Substitutions in a minibinder against a cytidine deaminase-like protein

The target is a cytidine deaminase-like protein from Pyronemataceae.

Target sequence: MSDWPLSTHLAHLRHALTLAQSCPPTTTAFSVGAVLVSPRGSVLSTGYSRELPGNTHAEQNALTKLLPATPPAGSVLYTTMEPCSERLSGNTPCLDRILFPENRGITVVVVGVKEPSTFIAENVAERNLKDAGVEYLYVGGLEGEILEAATKGHGKKKKEEDTA

Starting binder sequence: SREEIIEALIEAAQNFAVDMKYHLVLLLRAGGDGEARRYTIAAIRSVIRRHGKYFRQLLEELEKAQ

Backbone model:
């Protein structure tokens, strides 16, 4: 369990939110931000949706940009939205990337928006992270801003940008 | 439309290259760590399988669009 204060988690999540807000809007994809923080509290890497070529996710981009280095033991990964466990495109899900042996230095994943467990005791991401010894920590307070950034351009903003 | 499906195939090709390259870099880093190397090879097999499935699905959609 991370010993960092809630205010530290919120600061890093707000950093990730700023990254999500910088994504160009799309009609179909979520815009997500991610920040990777060392055990000493320094930012090791950042990522946001589609930052790198391809249909790349925020967590993917943070880990890719860190290469050839990998997260040191005790690293914390902040993501505005829960890491995906499946992708229809065939891309490796971010949950799988986090659990990769070279990325085992990540011991805590902090999410800003959590999928509700309406009929299930635990969601897939939380269960798989816990089974691997990685703490899943939900930090609330930013959900509205995160969801607004994530869905910018979905079905209700088309006339403001494409008609110019 | 046909054009949109072809654009998705082009994007899928780039996605495969990026995904595969990431895993190949991790394979280089595994070096003499047999467990990490085996895990990464298994992950690479999954990359090939998942992307292959997506390509086939897009090609089926392209045939329907004609």
């Amino acid at each position: 369990m991370s010993d960092w204060p809630l205010s530290t988690h919120l600061a890093h999540l707000r950093h990730a939110l700023t990254l999500a807000q910088s994504c160009p809007p799309t009609t179909t994809a979520f815009s997500v931000g991610a920040v990777l923080v060392s055990p000493r509290g320094s930012v090791l890497s950042t990522g946001y949706s589609r930052e790198l070529p391809g249909n790349t996710h925020a967590e993917q981009n943070a880990l890719t940009k860190l290469l050839p280095a990998t997260p040191p033991a005790g690293s914390v990964l902040y993501t505005t939205m829960e890491p995906c466990s499946e992708r229809l495109s065939g891309n490796t899900p971010c949950l799988d990337r986090i659990l990769f042996p070279e990325n085992r230095g990540i011991t805590v994943v902090v999410v800003g928006v959590k999928e509700p467990s309406t009929f299930i005791a635990e969601n897939v991401a939380e269960r798989n992270l816990k089974d691997a010894g990685v703490e899943y920590l939900y930090v609330g307070g930013l959900e509205g801003e995160i969801l607004e950034a994530a869905t910018k351009g979905h079905g209700k903003k088309k006339k403001e940008e494409d008609t110019a | 439309s046909r054009e949109e499906i072809i654009e998705a195939l082009i994007e899928a090709a780039q996605n495969f290259a990026v995904d595969m390259k990431y895993h190949l870099v991790l394979l280089l880093r595994a070096g003499g760590d047999g467990e990490a190397r085996r895990y990464t090879i298994a992950a690479i097999r999954s990359v090939i399988r998942r992307h292959g499935k997506y390509f086939r699905q897009l090609l089926e959609e392209l045939e329907k669009a004609q």

All structures and binding effects here are computed, and would need confirming by experiment.

The first trial, V to I at position 25 in the binder's first helix, is predicted to preserve binding. Both side chains rest against the target's L67, and the extra carbon finds no new partner. The starting design remains the running best.

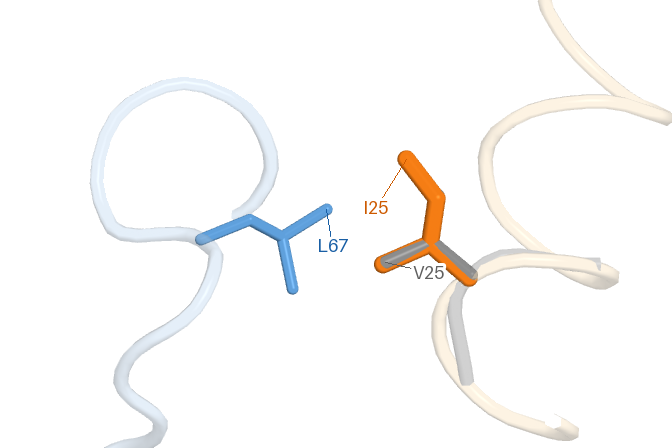
V to I at position 25 beside the target's L67, with the old side chain gray, the new one orange and target residues blue. Only one of the repeated predictions is pictured each time, with dashes for its possible hydrogen bonds; the text counts only contacts that most of the models share.

Y to L at position 39 and R to K at position 50, both in the second helix, bring a large predicted decline. Y39 lies against the target's F100 and P101, while R50 hydrogen bonds to the target's T92 and G90 backbone. Lysine may be unable to bridge those partners as arginine does, but the variant has no reliable placement and the two effects cannot be separated.

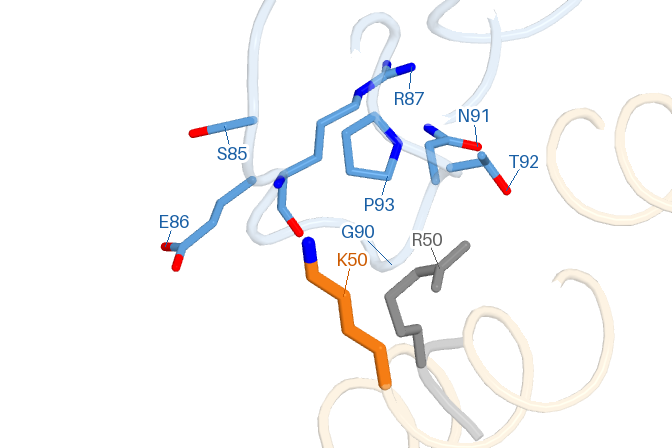
R to K at position 50, overlaid on the earlier pose, near the target's G90, N91 and T92.

Think of Y to D at position 54 as a downgrade to predicted binding. The tyrosine, in the second helix, covers the target's S89, and with aspartate the docking becomes uncertain. A short, charged side chain probably cannot replace the ring's broad surface.

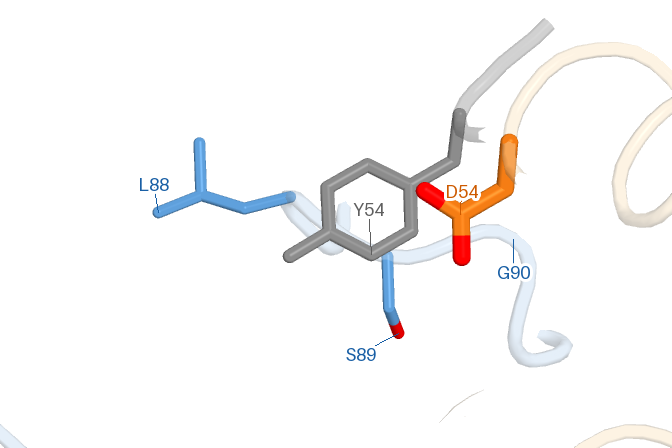
Y to D at position 54, with the target's L88, S89 and G90.

Engineered into the running best, N to Y at position 15 sharply loosens modelled binding. This first-helix asparagine sits against the target's N55 and N91 and hydrogen bonds to the N55 backbone. No dependable complex emerges with tyrosine, which is likely too large for this close polar fit.

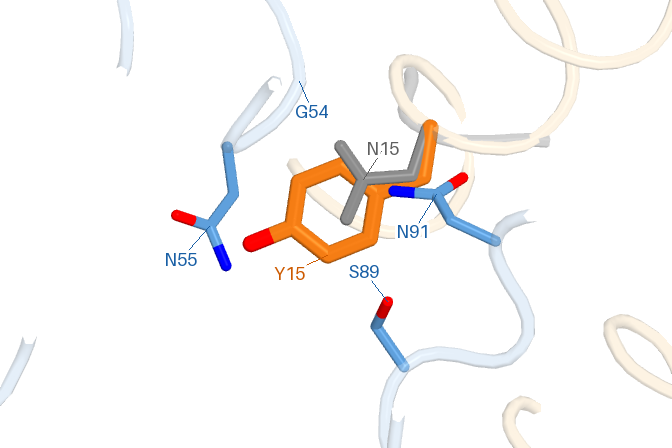
N to Y at position 15, with the target's G54, N55 and N91.

Q to L at position 14 with Y to F at position 39 gives no real departure in predicted affinity. L14 still touches the target's P53 and G54, though it loses glutamine's hydrogen bond to the G54 backbone, and F39 still meets the target's F100 and P101. That bond and the tyrosine hydroxyl both look dispensable, but neither substitution is kept.

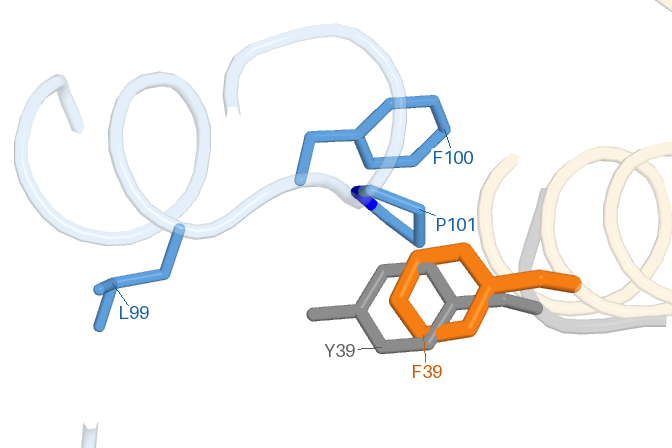
Y to F at position 39, with the target's L99, F100 and P101.

H to Q at position 23 with R to Y at position 29 is a major downgrade in the prediction. Along the first helix, H23 touches the target's T92 and F100, and R29 reaches the target's P68 and T70, hydrogen bonding to the P68 backbone. The variant has no well-defined binding mode, and either substitution could be responsible.

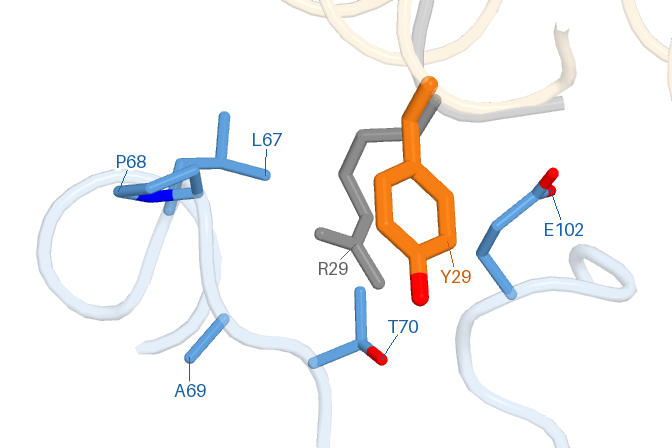
R to Y at position 29, overlaid on the earlier pose, near the target's L67, P68 and T70.

On its own, R to N at position 29 is expected to preserve binding. Asparagine gives up the packing against the target's P68 and T70 but retains the hydrogen bond to the P68 backbone. Arginine's length and charge therefore seem unnecessary here. The running best is unchanged.

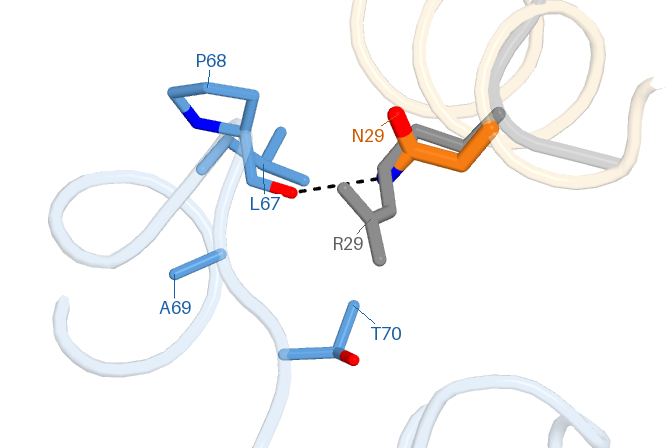
R to N at position 29, with the target's P68, A69 and T70.

For L to W at position 26, computed affinity falls far below the running best. The leucine, in the first helix, nestles against the target's F100 and E102. The tryptophan variant cannot be placed with confidence, and I suspect the indole is too bulky for the space.

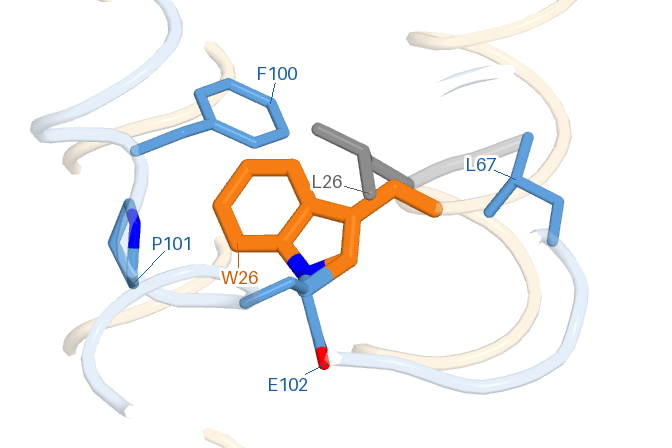
L to W at position 26, with the target's L67, F100 and E102.

Consider H to N at position 23 a downgrade to modelled binding. Asparagine still touches the target's F100 but no longer reaches its T92, and the binder's Q14 loses its packing and hydrogen bond at the target's G54. The histidine ring may help seat the whole helix, which would account for that distant effect.

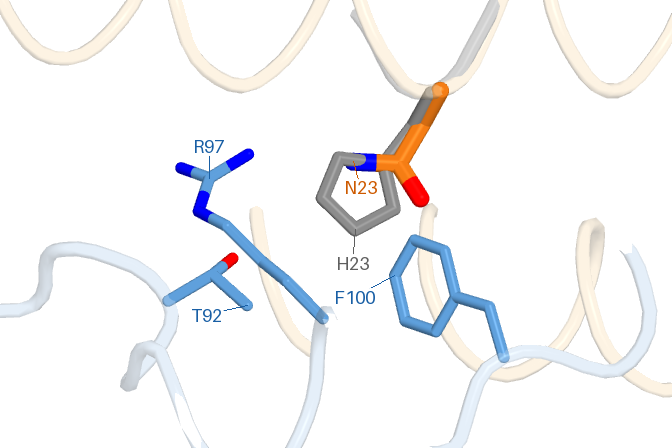
H to N at position 23, with the target's T92, R97 and F100.

Introducing L to S at position 26 is predicted to loosen binding greatly, and leaves the pose unresolved. Serine is small and polar, with little to offer the target's F100 ring. Taken with tryptophan, this suggests a preference for a medium-sized hydrophobic side chain.

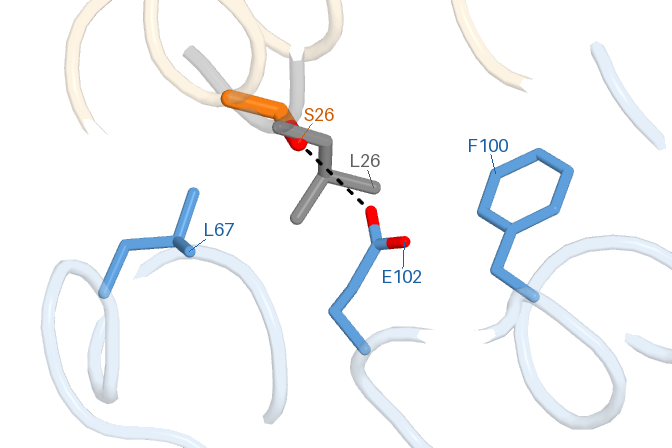
L to S at position 26, with the target's L67, F100 and E102.

The next trial combines E to R at position 11, N to Q at 15, Y to R at 22 and Y to R at 39. Predicted affinity declines steeply, with no credible docking. The binder's E11 only grazes the target's N55, but N15 has its backbone hydrogen bond and Y39 its ring contact to lose. Y22 spans the target's L63, T64 and L67 and hydrogen bonds to its N103. A charge among those leucines is plausibly costly, though no single substitution can be blamed.

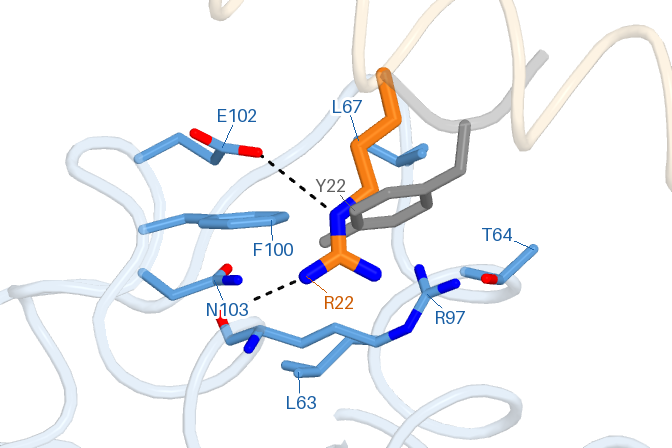
Y to R at position 22, with the target's L63, T64, L67 and N103.

V to L at position 18 with Y to K at position 22 amounts to a severe downgrade in expected binding. The binder's V18 makes only glancing contact with the target's P53, T56 and Q60, whereas lysine removes the well-packed Y22 ring. The latter is the likelier cause, but the pair is tested together and yields no trustworthy pose.

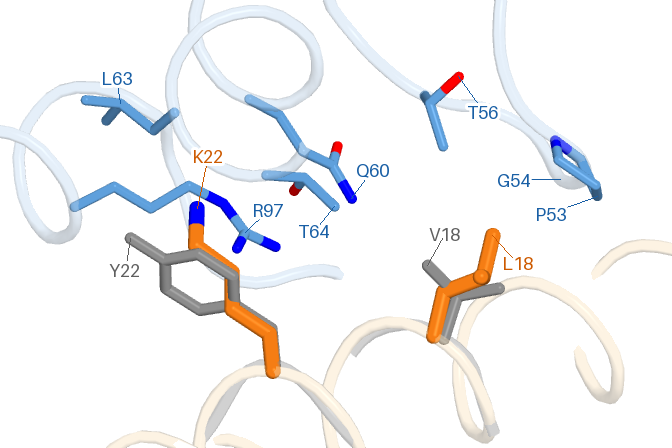
Y to K at position 22 and V to L at 18, overlaid on the earlier pose, near the target's P53, T56, Q60 and L63.

Built into the running best, L to G at position 26 greatly weakens predicted binding, and the binder's placement becomes unclear. Glycine leaves no side chain to meet the target's F100 and E102, and it may also destabilize the helix.

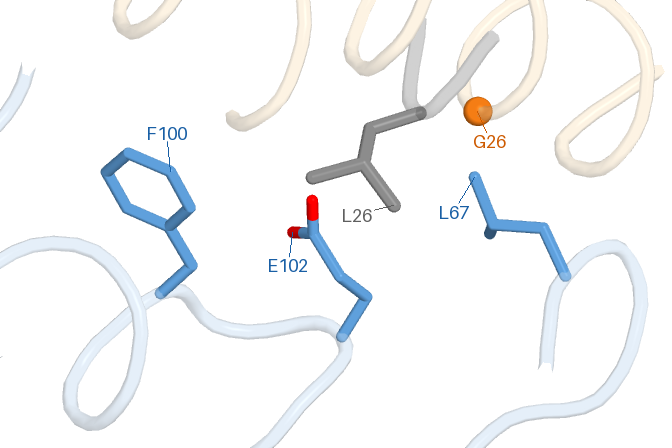
L to G at position 26, with the target's L67, F100 and E102.

D to E at position 19, in the first helix, gives a computed improvement over the running best. Glutamate retains the salt bridge to the target's R97 and the hydrogen bonds to its T92 side chain and backbone, and now lies against its N91 and R97. The extra methylene seems to let the same charge sit more comfortably.

Neighbouring contacts shift too. The binder's V18 meets the target's T56, and Y22 trades the target's L63 for packing and a hydrogen bond with E102. The binder's H23 and L26 lose touch with the target's T92 and F100, respectively. This variant becomes the running best.

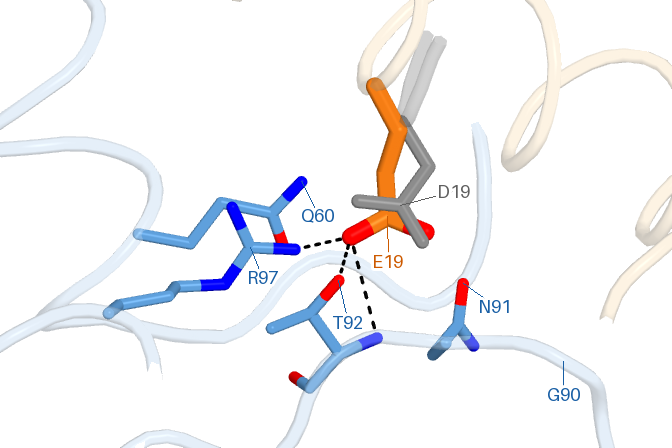
D to E at position 19, with the target's N91, T92 and R97.

Take E to M at position 11, V to T at 18, Y to M at 22 and Y to F at 39 together as a large predicted downgrade. No convincing complex forms. In the running best, E11 touches the target's G54 and N55, V18 its T56 and Y39 its P101, while Y22 hydrogen bonds to its E102 and N103. Methionine cannot reproduce those bonds, and F39 was tolerated earlier, so position 22 is a reasonable but unproven suspect.

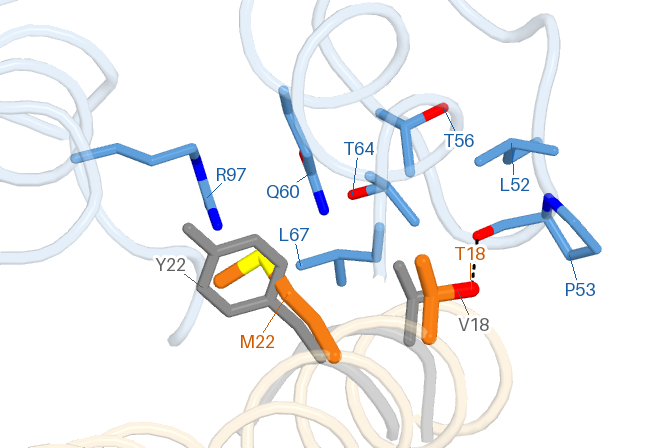
Y to M at position 22 and V to T at 18, with the target's T56, Q60, T64 and L67.

Made together, S to N at position 1, V to L at 18, K to M at 21 and A to R at 43 tighten modelled binding. Where A43 had no lasting contact, R43 reaches from the second helix to lie against the target's F100 and form a salt bridge with its E102. L18 moves from the target's T56 to its L52, a natural hydrophobic partner. M21 merely brushes the target's T64 and L67, position 1 stays clear of the interface, and Y22 loses its packing with the target's F100 and E102.

R43 and L18 offer plausible explanations, though neither is isolated. The gain also suggests that L18 was not the problem when paired with K22. All four substitutions are carried forward.

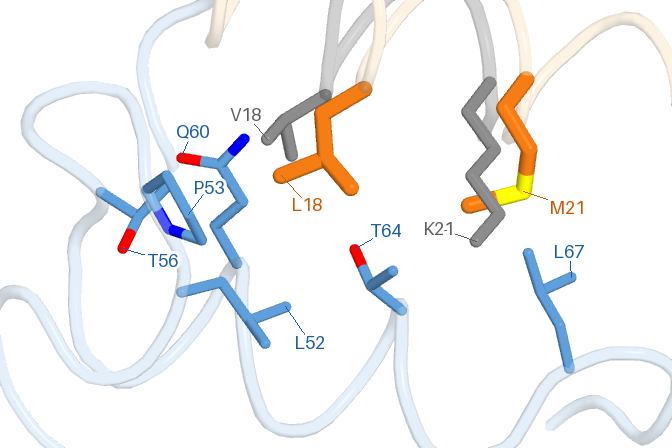
V to L at position 18 and K to M at 21, with the target's L52, T56, T64 and L67.

With Y to K at position 54, predicted affinity declines from the running best. Lysine only skims the target's S89, and the binder's E19 loses some packing against the target's T92. Since either charge does worse here, the missing ring is the simpler explanation.

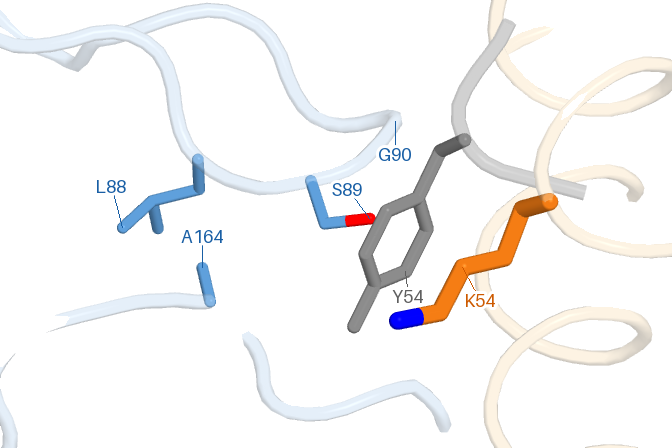
Y to K at position 54, with the target's L88, S89 and G90.

Think of Y to R at position 39 with T to I at position 40 as an upgrade to computed binding. R39 maintains contact with the target's P101 and adds a salt bridge to its E102, which I40 also touches where threonine had no stable partner. The binder's Y22 regains the target's L63 and F100. A further positive charge near that glutamate makes chemical sense, although the credit belongs to the pair, and both are kept. R39 also appeared in an earlier losing combination, so its companions evidently matter.

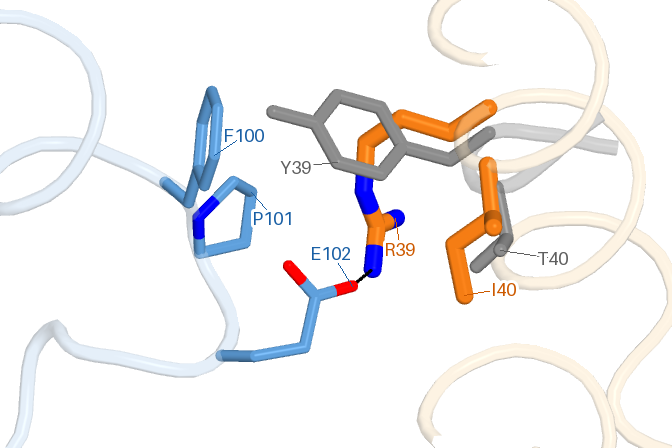
Y to R at position 39 and T to I at 40, with the target's F100, P101 and E102.

Engineered into the running best, E to G at position 11 with L to I at position 26 loosens predicted binding. Glycine loses the target's N55 and scarcely meets its G54, while I26 keeps leucine's contacts with the target's L67 and E102. The binder's Y22 gains a hydrogen bond to the target's E102 but loses L63 and F100, and the R39 salt bridge disappears. Both new residues favor helices less than those they replace, so either might disturb the fit. Neither is kept.

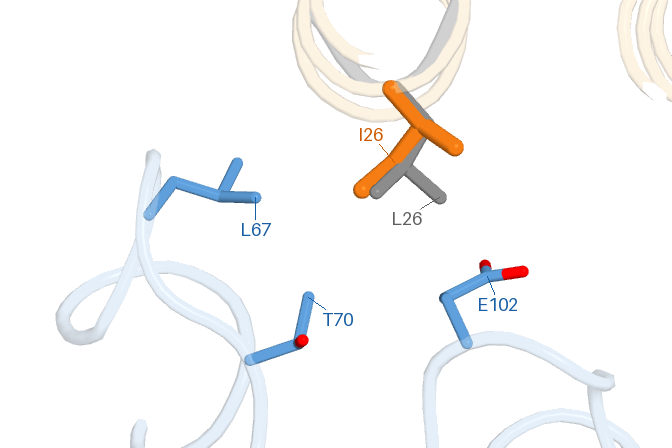
L to I at position 26, with the target's L67, T70 and E102.

The best design overall carries S to N at position 1, V to L at 18, D to E at 19, K to M at 21, Y to R at 39, T to I at 40 and A to R at 43. It is predicted to bind far better than the start, with a confidently modelled interface.

Final binder sequence: NREEIIEALIEAAQNFALEMMYHLVLLLRAGGDGEARRRIIARIRSVIRRHGKYFRQLLEELEKAQ

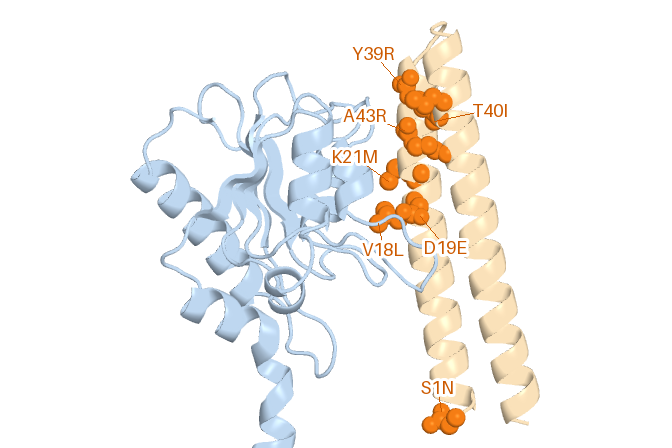
The final complex, with the target pale blue, the binder pale orange and side chains that differ from the start as orange spheres.

On the binder's first helix, the predictions favor a compact polar residue like asparagine at 15 for the target's N55 backbone, and glutamate at 19 for its T92 and R97. They favor histidine at 23 beside the target's F100, and leucine at 26 between its L67 and E102. Tyrosine at 22 suits the target's L63, T64, L67, F100 and N103, although it was only ever replaced in combinations. Positions 14, 25 and 29 tolerate some change.

On the second helix, the favored designs surround the target's E102 with arginines at 39 and 43 and isoleucine at 40, each gained alongside other substitutions. They keep R50 and H51 against the target's G90 to T92 loop, though neither was tested alone, and tyrosine at 54 over its S89. The predictions argue against a bulky ring at 15 or 26, a tiny side chain at 26, asparagine at 23, a charge at 54, and probably any loss of the ring at 22.